# A helical minibinder on a ricin B lectin domain

The target was a ricin B lectin domain-containing protein from Rhizoctonia solani, with the sequence: MSTPIPAGKYNIKNLASGSTLDLALANPTEGTLVQGWHANGSEGQKWILKYDTGSTNFITLQNSATMTYVSFTGVGDCVAVIGSQVSRLLQPTKIDTNTYILAAASQPNYVLDILDGKPEDGRPVLLKTGKGVTSQKWVFTSV

The starting design was a minibinder of 70 residues: QTEDEEEERRNRRLLMKALQKLIRFAKKQKKKNLREHPGGDADEKARQILEHLEEHIKILKKTLEEVKNQ

The two are predicted to dock like this:
């Protein structure tokens, strides 16, 4: 069976776009978009991974700059991934060394995806139906 | 089909609203930077912050237009 991703602090890069999971402008305001952005070493691009108490399957991702979480107000296609004080549980599935699909734990057929898989800064991250495409695959690097 | 199309339209409208809020936030930060650094472009840190904020606003507006046209 696959080894669980260790709890810790990560940069998280999209396999298709090559861009990094970024909380826009390191803005702590509820509903701030999570986006793809070129790696710049900022705290807004560092995410604290913790397991839900007693779980080996469900995680939260907390932004190091703002202490807000990867979240979403609903689950469905094209739902924006945002920063919020109210966390959402994610279910990572290992695809390769350090590479994971990140599903919404409540409805795991929806996964984090970067809009159109494009490398430009400012591409929103959305929930999309899981299709196993590279824009839905995320490379975790310990920081 | 029709339910799926309506849900996707709703989610796209919510995405557009989130982009607009982020643009407004960046503009507020720009105004704050100008008030706190009355030397304007002469202050190197204030200039770098201003350039970063202006670039972010430009990118967000581009993304908003792309989402609108989908």
């Amino acid at each position: 069976m696959s080894t669980p991703i260790p709890a810790g602090k990560y940069n998280i890069k999209n396999l298709a776009s090559g861009s990094t999971l970024d909380l826009a402008l390191a803005n702590p305001t509820e509903g701030t978009l999570v986006q793809g952005w070129h790696a710049n070493g900022s705290e807004g691009q560092k995410w604290i991974l913790k397991y839900d108490t007693g779980s080996t399957n469900f995680i939260t991702l907390q932004n190091s700059a703002t202490m807000t979480y990867v979240s979403f107000t609903g689950v469905g296609d094209c739902v924006a991934v945002i920063g919020s004080q109210v966390s959402r549980l994610l279910q990572p599935t290992k695809i390769d060394t350090n590479t994971y699909i990140l599903a919404a734990a409540s409805q795991p057929n929806y996964v984090l995806d970067i809009l159109d898989g494009k490398p430009e800064d400012g591409r929103p991250v959305l929930l999309k139906t899981g299709k196993g495409v590279t824009s839905q695959k995320w490379v975790f690097t310990s920081v | 089909q029709t339910e799926d199309e309506e849900e996707e339209r709703r989610n796209r409208r919510l995405l557009m609203k989130a982009l607009q809020k982020l643009i407004r936030f960046a503009k507020k930060q720009k105004k704050k930077n100008l008030r706190e650094h009355p030397g304007g472009d002469a202050d190197e840190k204030a200039r770098q912050i201003l350039e970063h904020l202006e670039e972010h606003i430009k990118i967000l507006k581009k993304t908003l237009e792309e989402v609108k046209n989908q």

The site was built from strands and loops. The target offered nonpolar surface at Leu33, Pro124 and Leu126, with a loop carrying Asp77, Cys78 and Val79 toward one end and Leu25, Gln35 and Trp37 toward the other. Its stretch from Asp116 to Arg123 was rich in charged side chains.

The binder met this surface with two helices. On the first, contacts ran from Glu8 and Asn11 through Leu15, Ala18, Leu19 and Leu22 to Phe25. The second supplied His56, Ile59, Thr63 and Glu66. Each new design was made from the best design so far and compared with it. All structures and binding effects described here were predicted by computation, and none was measured in a laboratory.

## The first helix and its flanks

The first design carried K21M, and the predicted effect was strongly negative. The binder's Lys21 had only grazed the target's Glu30, yet with methionine there the binder could not be placed with confidence. Losing a positive charge near a carboxylate may have mattered, but so faint a contact hardly explains so large an effect.

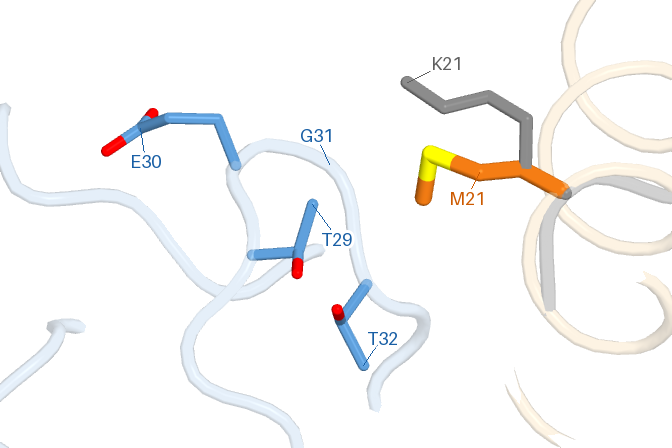
K21M overlaid on the earlier pose near target Thr29, Glu30, Gly31 and Thr32, with the old side chain gray, the new one orange and target residues blue. In every panel, a dashed line is a polar contact in that particular model; the discussion ignores those that don't recur across predictions.

R12I and D41R together had a large positive predicted effect. In the first helix, Arg12 had made no lasting contact, whereas isoleucine lay against the target's Cys78, a reasonable nonpolar partner for it. Binder position 41, in a loop, had no stable contact as either aspartate or arginine. The new packing is the more visible explanation, though this pair could not separate it from the charge reversal. Both substitutions were carried forward.

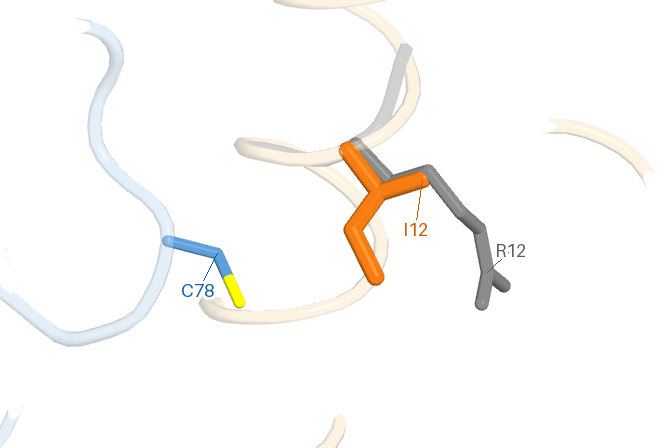
R12I beside the target's Cys78.

For L15Q, the predicted effect was strongly negative. Leu15, midway along the first helix, had nestled against the target's Leu33, Pro124 and Leu126, and the glutamine variant gave no reliable binding mode. An amide needs hydrogen-bond partners when it leaves water, and these hydrocarbon side chains presumably left it unsatisfied.

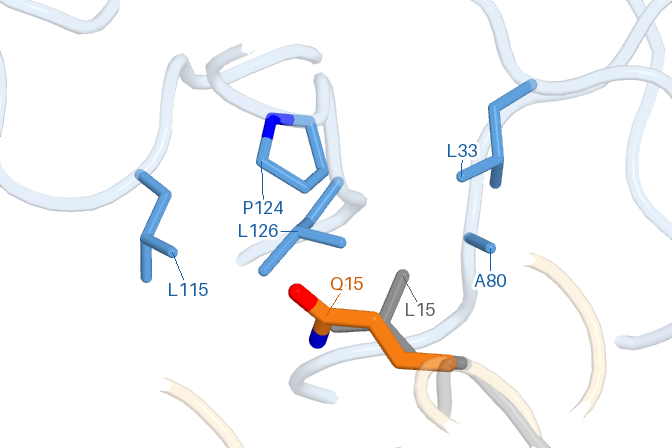
L15Q overlaid on the earlier pose, with target Leu33, Ala80, Leu115, Pro124 and Leu126.

A26L came next, with a large negative effect on predicted binding. The binder's Ala26 had just brushed the target's Leu25, and enlarging it left the placement of the binder uncertain. Leucine against leucine is chemically sensible, so the likelier problem was a lack of room.

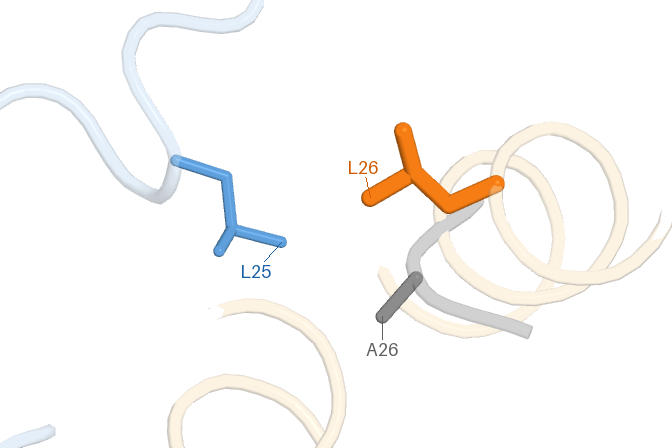
A26L overlaid on the earlier pose beside the target's Leu25.

Combining I12R with M16R gave a negative predicted effect. Arginine at binder position 12 this time rested on the target's Cys78, as isoleucine had, while position 16 made no consistent contact before or after. Arginine's flexible stem may be a poorer packing surface than isoleucine, or the added charges may have burdened an already basic helix. The two substitutions were not separated.

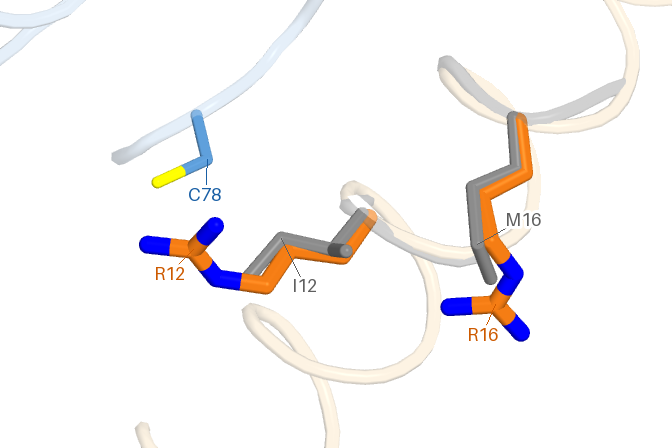
I12R and M16R with the target's Cys78.

## Around the target's Gln35 and Leu25

In the second helix, L60S had a negative predicted effect. Leu60 had only skimmed the target's Gln35, and serine made no stable contact. Elsewhere, the binder's His52 settled against target Trp37, and its Glu55 came close to the similarly charged target Asp121. That repulsion may have contributed, as may serine's weaker tendency to form a helix.

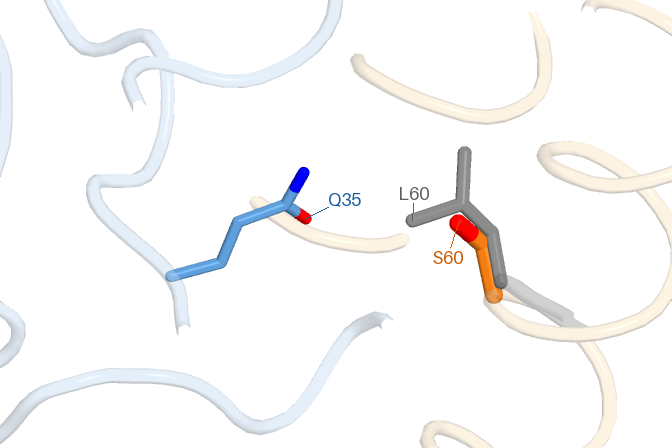
L60S near the target's Gln35.

The predicted effect of F25E was negative. The binder's Phe25 had covered the target's Leu25 and Asn27, which glutamate scarcely reached. The binder shifted: its Glu8 gained packing against target Asp77, but its Leu15 left target Leu33 and Leu126, and its His56 left target Leu25. The broad nonpolar ring seems to have helped seat both helices.

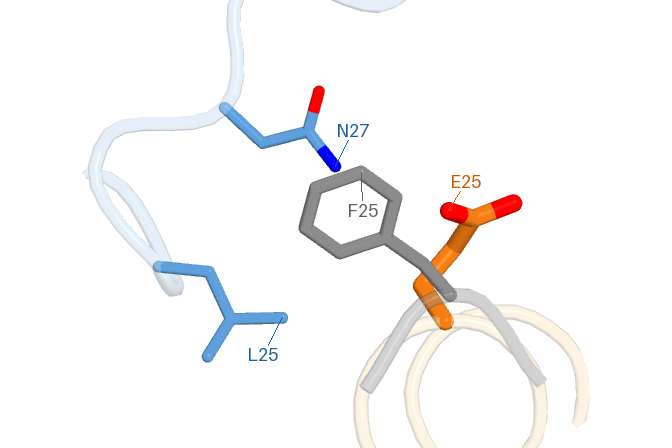
F25E with the target's Leu25 and Asn27.

## The nonpolar patch and the Cys78 loop

A design with both L15V and A18N had a strongly negative predicted effect. Binder Leu15 and Ala18 had shared the target's Leu33, with the leucine also reaching Pro124 and Leu126, and no dependable complex emerged once they were replaced. Valine is shorter than leucine and less suited to a helix, while asparagine puts a polar group where a methyl had fitted. Either could have been responsible.

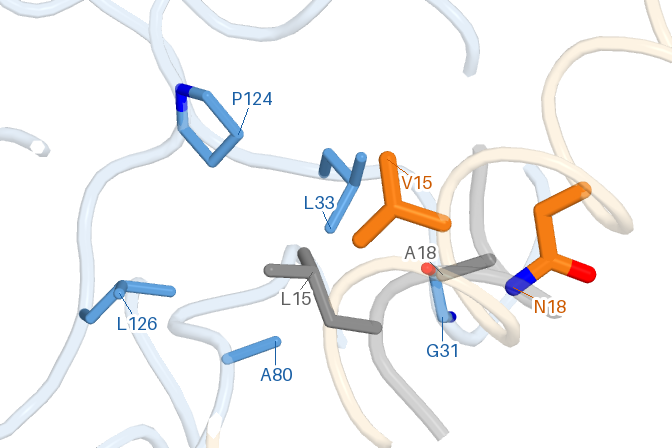
L15V and A18N overlaid on the earlier pose, with target Gly31, Leu33, Ala80, Pro124 and Leu126.

When N11E was paired with L15Q, the predicted effect was large and negative. The binder's Asn11 had hydrogen-bonded to the backbone of target Asp77 and lain against Cys78 and Val79, next to the patch held by binder Leu15. The variant could not be positioned reliably. Glutamate lacks asparagine's hydrogen-bond donor and would bring negative charge to an acidic spot, but L15Q alone had already done similar damage, so the cost of N11E remained unknown.

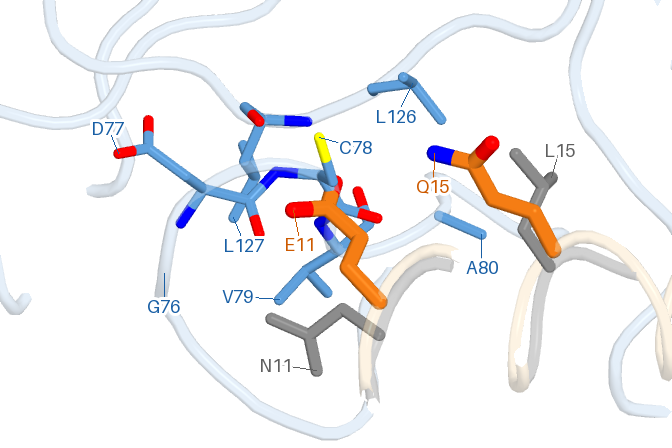
N11E and L15Q overlaid on the earlier pose, with target Gly76 through Ala80, Leu126 and Leu127.

I12V, the removal of a single methyl group, had a strongly negative predicted effect. Where the binder's Ile12 had packed against target Cys78, valine made only glancing contact. This isolated position 12 and suggested that reach matters there, which would also fit the milder loss in the design where the longer arginine still lay on Cys78.

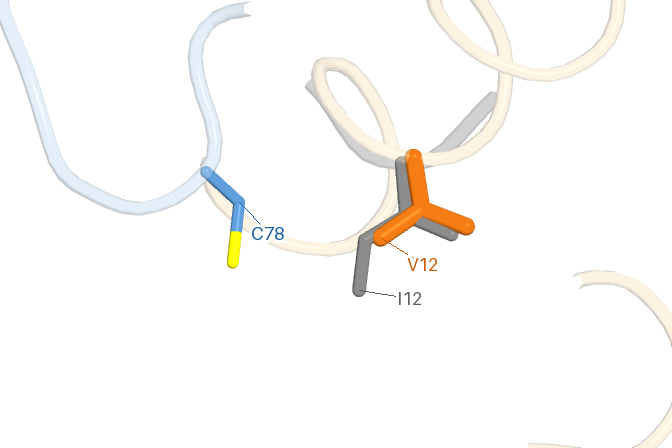
I12V beside the target's Cys78.

## The second helix along Trp37

With I59N, the predicted effect was positive. The binder's Ile59 had leaned on the target's Trp37 and Asp121, whereas asparagine formed a hydrogen bond to the Asp121 backbone. An exposed loop backbone offers polar groups that a short amide can satisfy and a hydrocarbon cannot, which plausibly explains the preference.

Other contacts adjusted too. Binder His52 met target Trp37, binder Leu53 met target Leu25, and binder Thr63 gained a hydrogen bond to target Arg123. On the first helix, Leu15 gave up target Leu33 and Leu22 gave up target Leu25. The benefit may therefore reflect a broader settling of the second helix. I59N joined R12I and D41R in the best design so far.

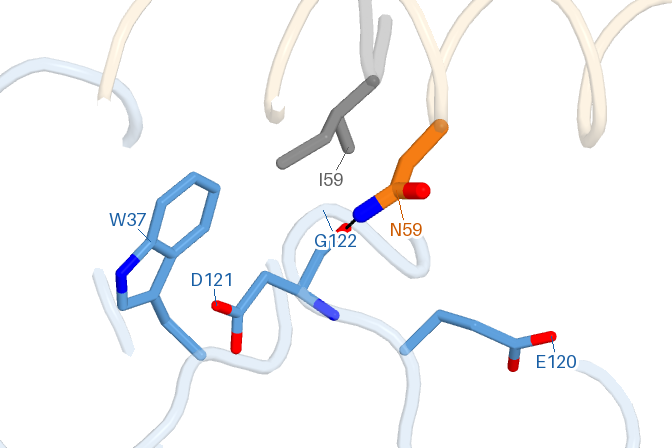
I59N with the target's Trp37, Glu120, Asp121 and Gly122.

H56Q produced a large negative predicted effect. The binder's His56 had done two jobs, packing against the target's Leu25 and Trp37 while hydrogen-bonding to its Gln35. With glutamine, no trustworthy arrangement of the complex was found. Glutamine can mimic histidine's hydrogen bonding, so the flat, rigid ring was probably what was missed.

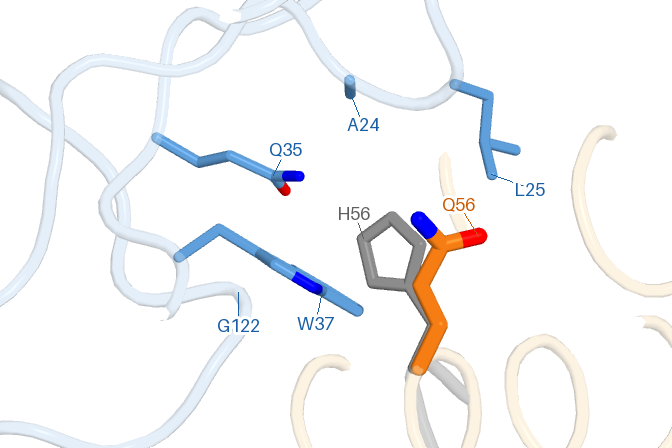
H56Q overlaid on the earlier pose, with target Ala24, Leu25, Gln35, Trp37 and Gly122.

When H56Q was accompanied by Q70M, the predicted effect was negative. Here the binder's Gln56 kept the histidine's packing and its hydrogen bond to target Gln35. At the binder's C terminus, Gln70 had hardly touched target Leu115 and Asp116, while methionine lay against Leu115. That nonpolar contact may be why the loss was smaller than with H56Q alone.

Meanwhile, binder Leu15 regained target Leu33, and binder Lys21 hydrogen-bonded to the backbone of target Glu30. The second helix, however, lost the hydrogen bond from Thr63 to target Arg123 and the salt bridge from Glu66 to target Lys118.

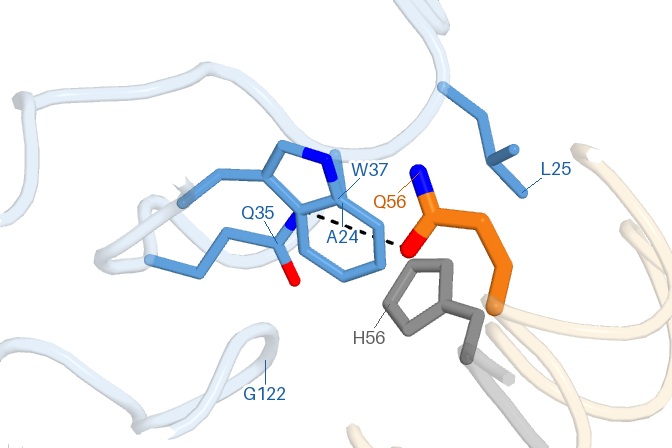
H56Q among the target's Ala24, Leu25, Gln35, Trp37 and Gly122.

## The binder's loop and the second helix

The predicted effect of A42R was essentially neutral. Position 42 lay in the loop between the binder's helices, and neither alanine nor arginine engaged the target in a sustained way. The longer, charged side chain was presumably accommodated in solvent. The substitution was not kept.

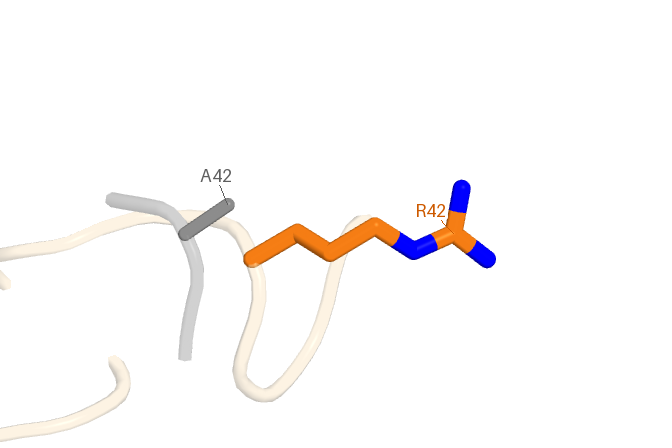
A42R, with no target residue near enough to be drawn.

H56Q together with T63V was strongly negative in its predicted effect. The binder moved, and its Gln56 lay against target Leu33, away from the histidine's partners Leu25, Gln35 and Trp37. Binder Thr63 had hydrogen-bonded to target Arg123 and rested on Pro124; valine, similar in shape but without the hydroxyl, packed against target Leu115 and Arg123.

The first helix found new contacts, with Leu14, Leu15 and Leu22 on the target's Cys78, Leu115 and Ala80 respectively. Its Glu8 left the Cys78 loop, however, and its Asn11 lost the backbone hydrogen bond there. Because H56Q was so costly alone, the share due to T63V was unclear.

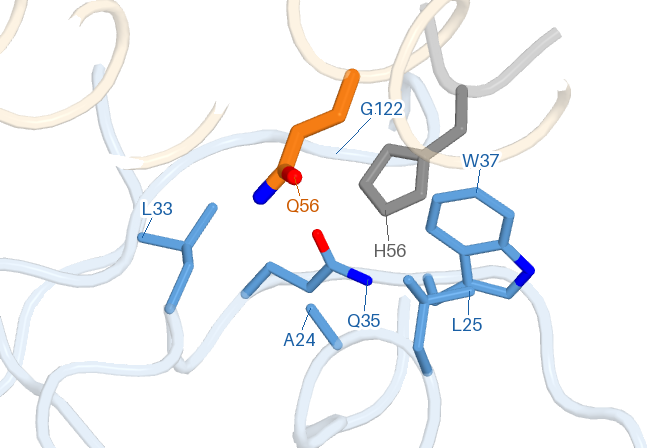
H56Q with the target's Leu25, Leu33, Gln35 and Trp37.

For K21D with H56Q, the predicted effect was large and negative. Neither lysine nor aspartate at binder position 21 held a contact, and Gln56 again traded the histidine's partners for target Leu33. The binder slid in a similar way: its Leu15 reached target Leu115, its Leu22 reached target Ala80 and Pro124, and its Glu8 and Asn11 lost contacts with the Cys78 loop. Similar shifts in two designs sharing H56Q suggest that the histidine helped fix the binder's register.

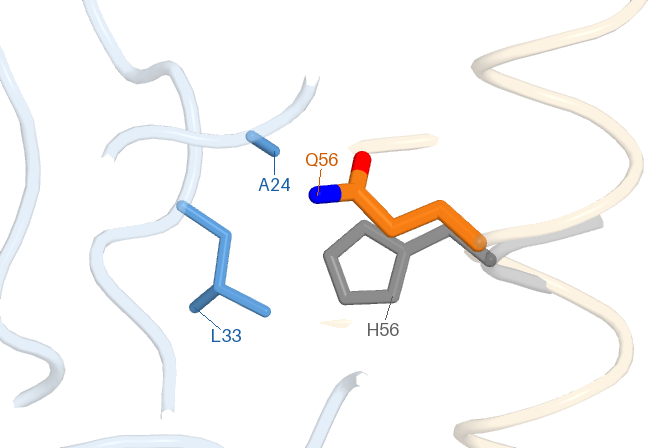
H56Q near target Ala24 and Leu33, with the old binder overlaid on the new pose.

Pairing A42R with E55D left predicted binding about unchanged. Neither the binder's loop position 42 nor its second-helix position 55 had a persistent target contact before or after, and E55D preserved the charge. Neither substitution was carried forward.

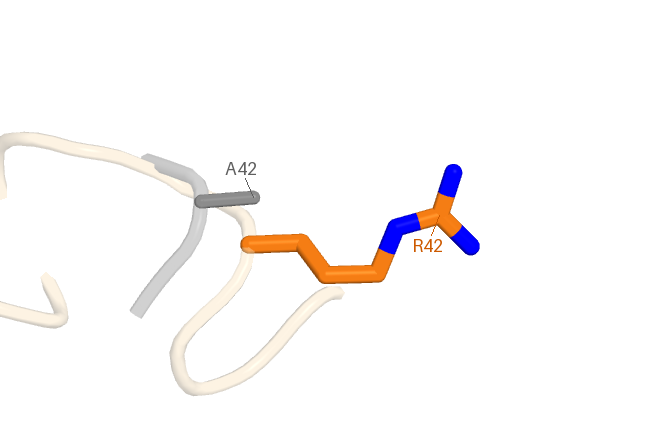
A42R, with no target residue within drawing distance.

## The center and the charged edges

E8D and L15H, made together, had a strongly negative predicted effect. The binder's Glu8 had lain against target Asp77 and Cys78, despite sharing the aspartate's charge, and its Leu15 had sat on target Pro124 and Leu126. The variant had no well-defined bound position. Aspartate keeps the charge while shortening the packing surface, and histidine brings polarity to a nonpolar patch. The latter fits the other results at position 15, though neither change was tested alone.

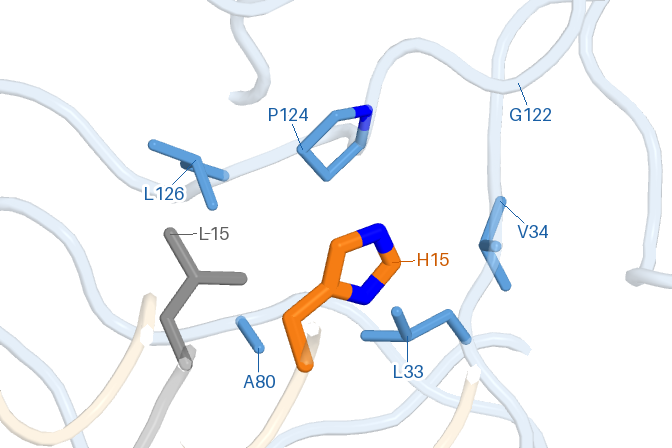
L15H overlaid on the earlier pose, with target Leu33, Val34, Ala80, Pro124 and Leu126.

The predicted effect of L19Y with K62I was strongly negative. Binder Leu19 had contacted target Leu33, and binder Lys62 had formed a salt bridge with target Glu120. With both replaced, the complex could not be modelled with any certainty. Tyrosine may have been too bulky for the space, and isoleucine cannot make a salt bridge, but their contributions could not be told apart.

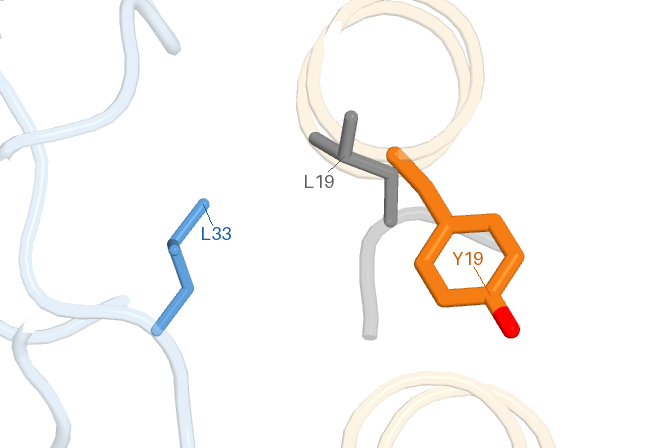
L19Y overlaid on the earlier pose beside the target's Leu33.

## The interface as a whole

The best design overall carried R12I, D41R and I59N. Relative to the start, their combined predicted effect was large and positive, and the interface was modelled with confidence.

Its sequence was: QTEDEEEERRNIRLLMKALQKLIRFAKKQKKKNLREHPGGRADEKARQILEHLEEHIKNLKKTLEEVKNQ

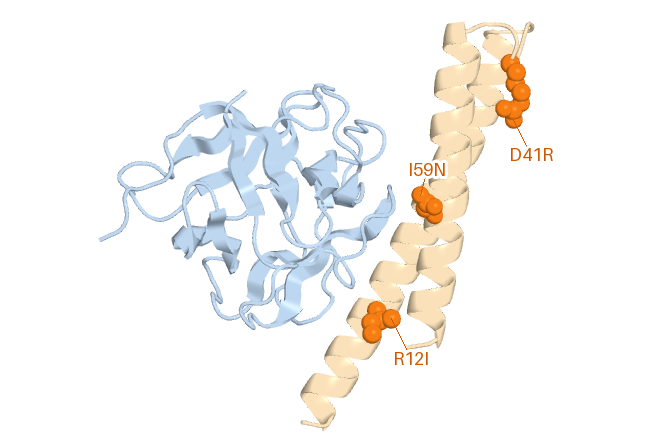
The whole final complex, with the target pale blue, the binder pale orange and the side chains that differ from the start as orange spheres.

For this target, the predictions favor a first helix with a closely fitted nonpolar face: leucine at 15 on the target's Pro124 and Leu126, isoleucine at 12 reaching its Cys78, and phenylalanine at 25 over its Leu25 and Asn27. Binder Ala18, Leu19 and Leu22 complete that face around target Leu33, and binder Asn11 ties it to the Asp77 backbone, although these four were not tested singly.

On the second helix, they favor more polar chemistry: a histidine ring at 56 that packs against target Leu25 and Trp37 while bonding to Gln35, and asparagine at 59 for the target's Asp121 backbone. Binder Lys62, Thr63 and Glu66 add charged and hydrogen-bonding partners for the target's Glu120, Arg123 and Lys118.

The predictions argue against polar side chains at binder positions 15 and 25, a shorter one at 12, a bulkier one at 26, and loss of the ring at 56. They also favor keeping Lys21 and Leu60, whose replacement was costly even though they made so little contact. Positions 42 and 55 tolerated the substitutions tried but offered no predicted gain.